Minibinder variants against the C2 domain of synaptotagmin-like protein 2

The target is the C2 domain of bovine synaptotagmin-like protein 2.

Target sequence: VKGSIQFAIDYVDSLKELHVFVAQCKDLAAADIKKQRSDPYVKTYLLPDKGKMGKKKTLVVKKTLNPVYNEILRYKINKQILKTQKLNLSVWHRDTFKRNSFLGEVELDLETWDWDNKQNKQLKWY

Starting minibinder: QSAKEQMREEAKKGSLAALKKVYEMMKKADAAGEVTFAGLDRLIQEMLKMLRDMPASKDRDAMPALVYEMWNWMTDQEGEEAARQ

Modelled complex:
């Protein structure tokens, strides 16, 4: 996987929500080799998807390898269930006429995530 | 003019300094009981949309981290209020 993604996660107990702040990516692979650019978006899942929460995704940013999103994606989920899951973030190129192209992914094991460490809710590059 | 409207007007200025001022206004308004979580949530979402449309600049690069910090502060206050009840 080429490139990196900057995001943060936090679980807000009072709302029973997982918040995923997707800030930006840098140095993504080019799906359009000739023009050396992509139309990237980020797709997230909580896995396994037993709650029918489905995928969530950012808007597409066109013609860049360094997209800025600044989007907060929210999952309504009980914390005990969340601790049995994995968060997957994948980056894709949107193609209007062809299949979307995979550009990379990151997966976090939430079972071992230290929710009490305030450093873990900070914005980080992966 | 409400505290939320004042914060929205300041945020529309679109500078890092303006966002720092909005953060102080949020803290003051919350301490005075003048805002709700839902109102602050909407305000922060509006600010994130504004930042997505801004041209690239040194100020724009620093602003998302500040807005995320404001978001974290807001959700921390909501959690503390719930815990006390």

All structures and binding outcomes here are computational estimates, and none has been measured.

What do P64I and W71H do together in the binder's fourth helix? They give a large predicted gain. Ile64 keeps proline's contact with target Asn70 and adds target Phe21. His71 still rests against target Ile72 but gives up tryptophan's contacts with target His19 and Arg74. Elsewhere, binder Arg60 and Asp61 gain hydrogen bonds to target Gln24, and binder Leu48 trades its Ile72 contact for a backbone hydrogen bond to Asn70. Better nonpolar cover for Phe21 may contribute, though neither replacement is tested alone. This variant becomes the current lead.

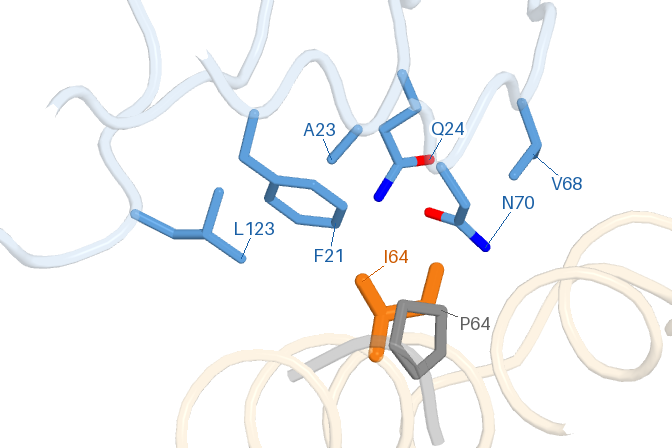
P64I near target Phe21 and Asn70, with the old side chain gray, the new one orange and target residues blue. Throughout, dashed lines are the polar contacts of just the one model drawn; the text follows the consensus of the predictions, so the two can differ.

How does R52W in the third helix fare? Predicted affinity falls sharply. Binder Arg52 lies against target Val68 and Tyr69 and hydrogen-bonds to the Tyr69 backbone. With tryptophan, the binder cannot be placed reliably, perhaps because a rigid ring fits poorly where a flexible chain reached the backbone. Arg52 stays.

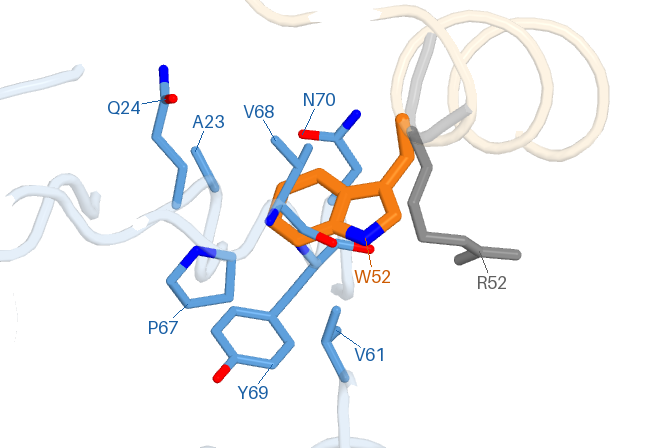
R52W laid onto the current lead's pose, near target Val68 and Tyr69.

What follows from Y68L in the fourth helix? Predicted binding is about the same. Binder Tyr68 contacts target Ala8 and Phe21, while leucine contacts Phe21 and target Leu123. This nonpolar patch appears to accept either shape, and the current lead keeps tyrosine.

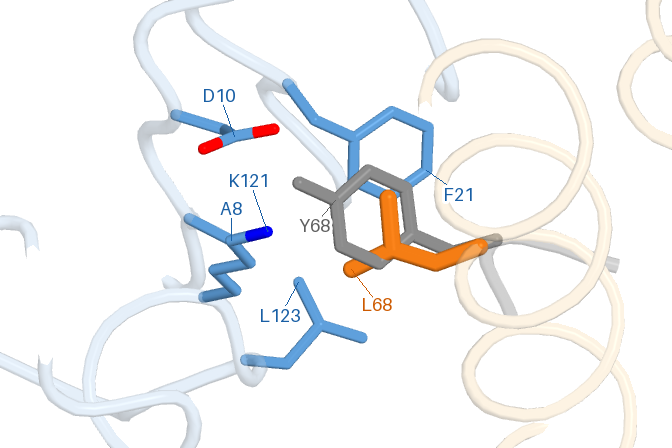
Y68L among target Ala8, Phe21 and Leu123.

Does D41N in the third helix matter? It is expected to make little difference and is not kept. At this stage binder Asp41 only grazes target Arg74, as does asparagine, so the negative charge probably contributes little.

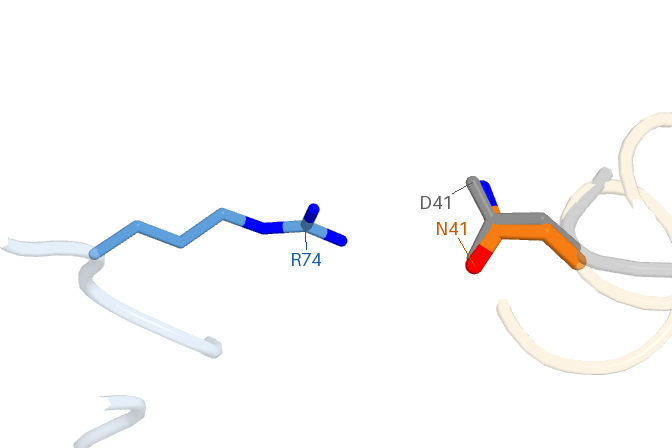
D41N beside target Arg74.

What about reversing a fourth-helix charge with D61K? The result is a large predicted loss, so Asp61 stays. This binder aspartate hydrogen-bonds to target Gln24, whereas the lysine variant has no dependable modelled arrangement. Repulsion from nearby target Lys26 is one possible cause.

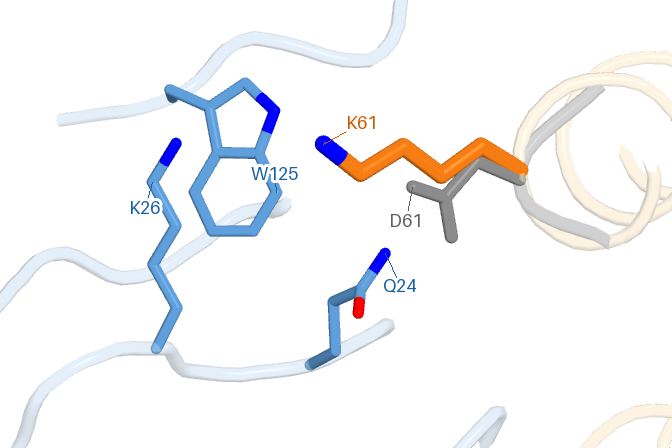
D61K laid onto the current lead's pose, near target Gln24 and Lys26.

And Y23H, in the second helix? Predicted affinity holds steady, and the current lead stands. Neither side chain makes lasting contact with the target, which likely explains the indifference.

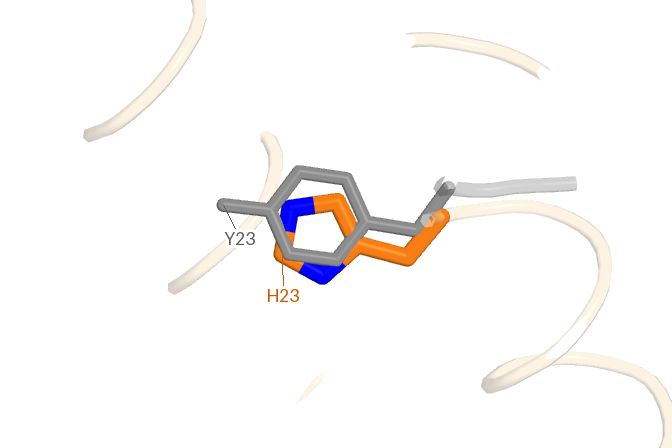
Y23H, with no target residue close enough to be drawn.

What does E78M do in the fourth helix? It is predicted to boost binding and joins the current lead. Binder Glu78 only brushes target Leu15, while methionine settles against it. A long, uncharged side chain is plausibly a better neighbor for leucine than a carboxylate, which prefers water.

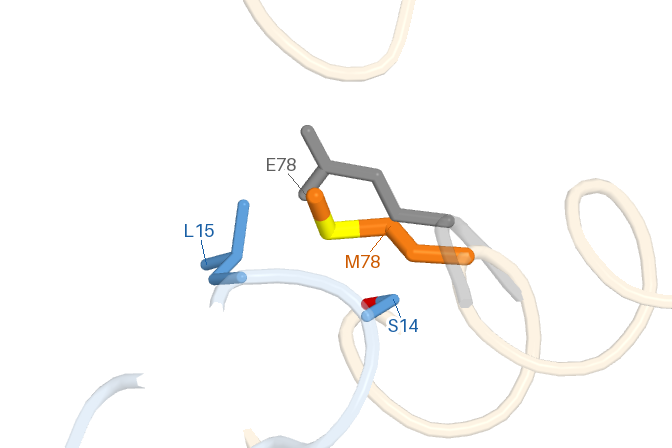
E78M beside target Ser14 and Leu15.

How do L48F in the third helix and Y68F in the fourth perform as a pair? They are expected to hurt, and both are dropped. Binder Phe48 retains leucine's contacts with target Phe21 and Asn70, and binder Phe68 adds target Leu123 to tyrosine's partners. However, hydrogen bonds disappear between binder Arg60 and target Gln24, and between binder His71 and target His19, a bond the current lead now shows. Extra bulk may shift the helices, but the two effects cannot be separated.

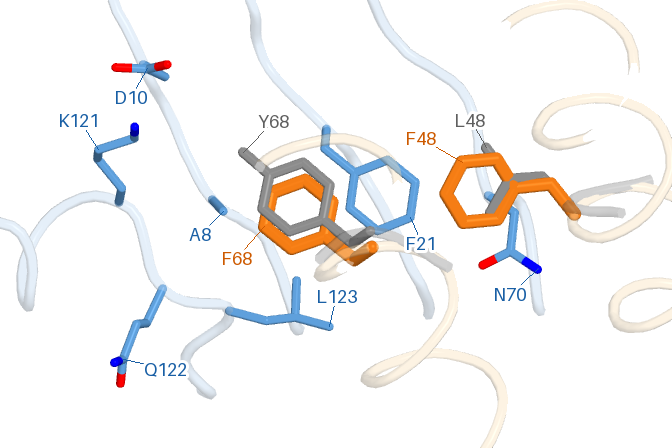
L48F and Y68F near target Ala8, Phe21, Asn70 and Leu123.

What if D61E lengthens the acidic side chain? Predicted binding hardly moves, and aspartate is retained. Glutamate preserves the hydrogen bond to target Gln24. Binder Arg60 loses its own bond to Gln24 while binder Tyr68 gains one to the backbone of target Lys121, possibly an even trade.

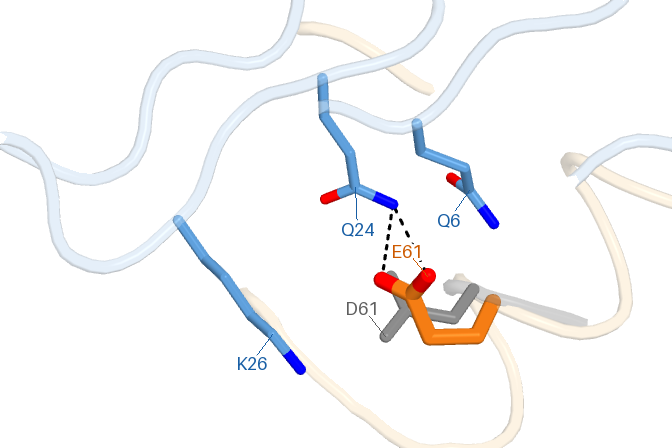
D61E near target Gln6, Gln24 and Lys26.

Where does N72L in the fourth helix take the design? Predicted affinity rises, and the replacement is carried forward. Binder Asn72 makes only glancing contact with target Asp10 and Lys121. Leucine sits against Asp10, although binder Arg52 loses its packing with target Tyr69. Aspartate is an unusual partner for leucine, so the benefit may come from shape or from leucine's stronger preference for helices.

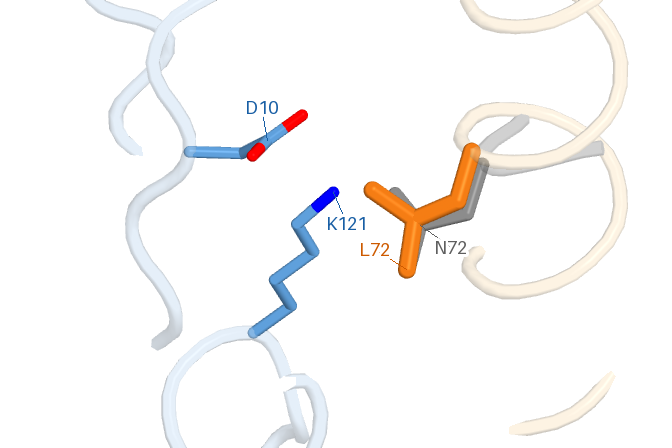
N72L beside target Asp10 and Lys121.

Does R60H in the fourth helix change anything? The predicted effect is neutral, and arginine remains. Binder His60 gives up the hydrogen bond to target Gln24 and leans on target Val68 instead. New packing of binder Leu48 with target Ile72, and of binder Arg52 with target Tyr69, may also compensate.

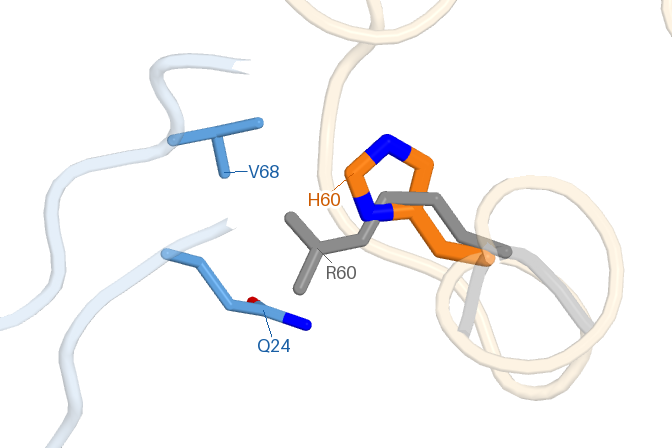
R60H near target Gln24 and Val68.

What happens when L48F comes with T75Q in the fourth helix? The pair is predicted to diminish binding and is set aside. Binder Phe48 again keeps leucine's contacts, but where binder Thr75 nestles against target Val12, glutamine only skims Val12, Leu15 and His19 of the target. The binder also loses Met78's contact with Leu15, His71's bond to His19, and the salt bridge that Asp41 now makes with target Arg74. L48F appears in both unfavorable pairs, which makes it suspect without proving it responsible.

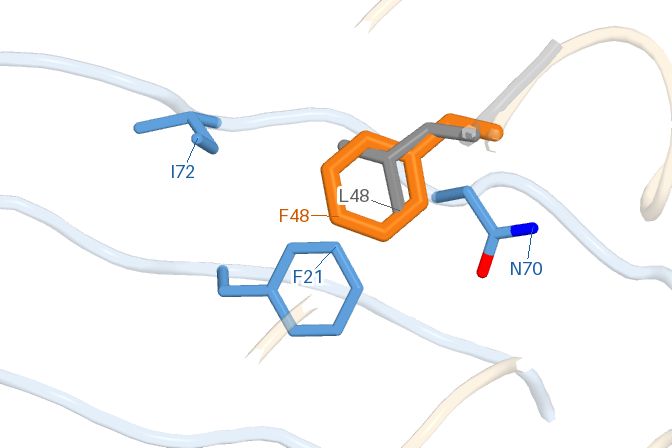
L48F near target Phe21, Asn70 and Ile72.

How does M78L compare? It yields no clear predicted gain or loss, so methionine stays. Binder Leu78 lacks methionine's steady contact with target Leu15, so contacts do not explain the tie. The earlier gain from E78M may owe more to removing glutamate than to touching Leu15.

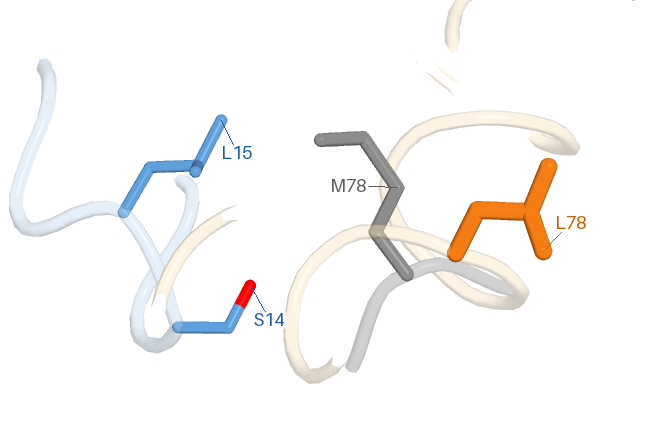
M78L beside target Ser14 and Leu15.

What if D61G removes that position's side chain? Predicted affinity stays level, and the current lead is unchanged. Binder positions 60 and 61 both lose their hydrogen bonds to target Gln24, and binder Arg52 swaps its bond to target Tyr69 for packing. The Gln24 bonds thus look dispensable, suggesting that D61K suffers from lysine's charge or size.

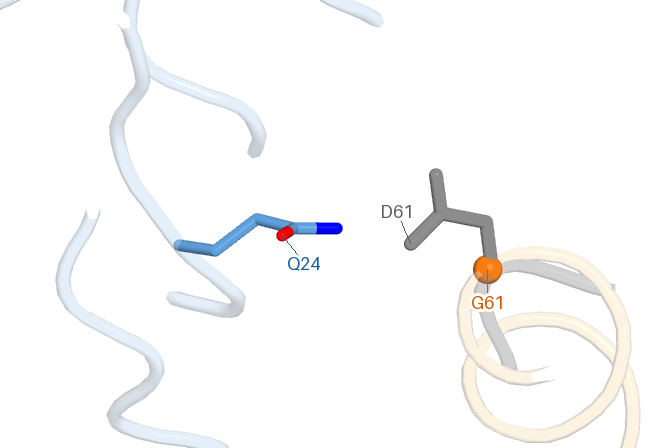
D61G beside target Gln24.

How is L48I received? It is predicted to diminish binding greatly, and leucine stays. Binder Leu48 fits against target Phe21 and Asn70, with a backbone hydrogen bond to Asn70, but its isomer leaves the binder's placement uncertain. Isoleucine branches closer to the backbone, which may spoil that close approach.

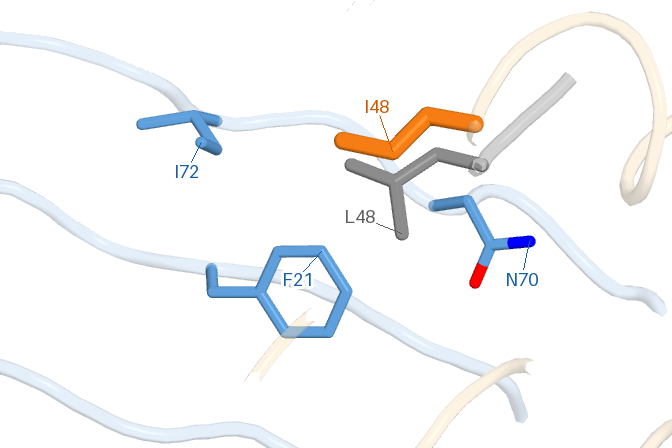
L48I near target Phe21, Asn70 and Ile72.

What comes of combining R52Q and D61H? The outcome is a predicted loss, and neither is kept. Binder Gln52 still touches target Val68 but hydrogen-bonds to its backbone instead of Tyr69's. Binder His61 scarcely reaches target Gln24, and binder Arg60 loses its bond there. Since D61G tolerates losing both Gln24 bonds, shortening Arg52 is a plausible cause, though histidine could carry its own cost.

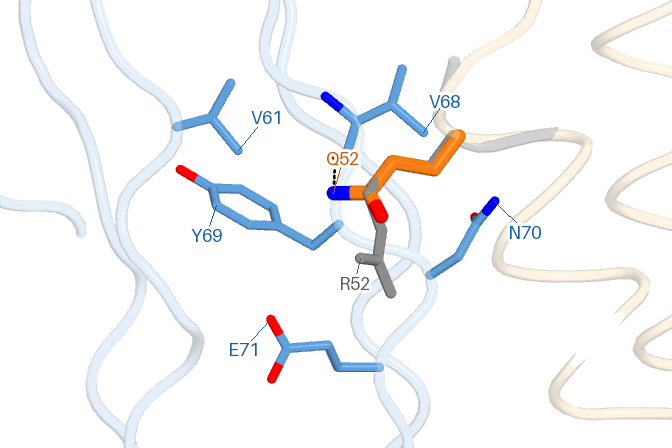
R52Q near target Val68, Tyr69 and Asn70.

Which design is best overall? It carries P64I, W71H, N72L and E78M, with a confidently modelled interface and a large predicted gain over the start.

Final sequence: QSAKEQMREEAKKGSLAALKKVYEMMKKADAAGEVTFAGLDRLIQEMLKMLRDMPASKDRDAMIALVYEMHLWMTDQMGEEAARQ

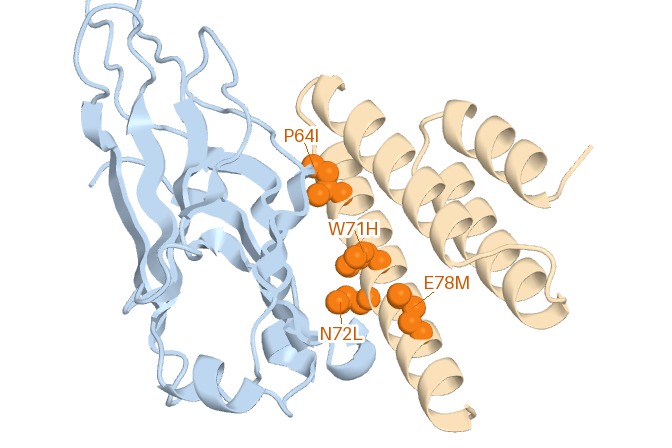
The final complex, with the target pale blue, the binder pale orange and the side chains that differ from the start as orange spheres.

What does this target want from a binder? The predictions favor nonpolar cover for target Phe21 and its neighbors: leucine at binder position 48, isoleucine at 64 (tested only together with histidine at 71), and tyrosine or leucine at 68. Further along the fourth helix, they favor leucine at 72 and methionine or leucine at 78, with Thr75 retained against target Val12. Arginine is favored at binder position 52, where it reaches the backbone of target Tyr69.

Binder positions 23, 41 and 60 tolerate the replacements tried, and 61 accepts aspartate, glutamate or glycine. The predictions weigh most heavily against isoleucine at 48, tryptophan at 52 and lysine at 61. They also disfavor L48F paired with Y68F or T75Q, and R52Q paired with D61H.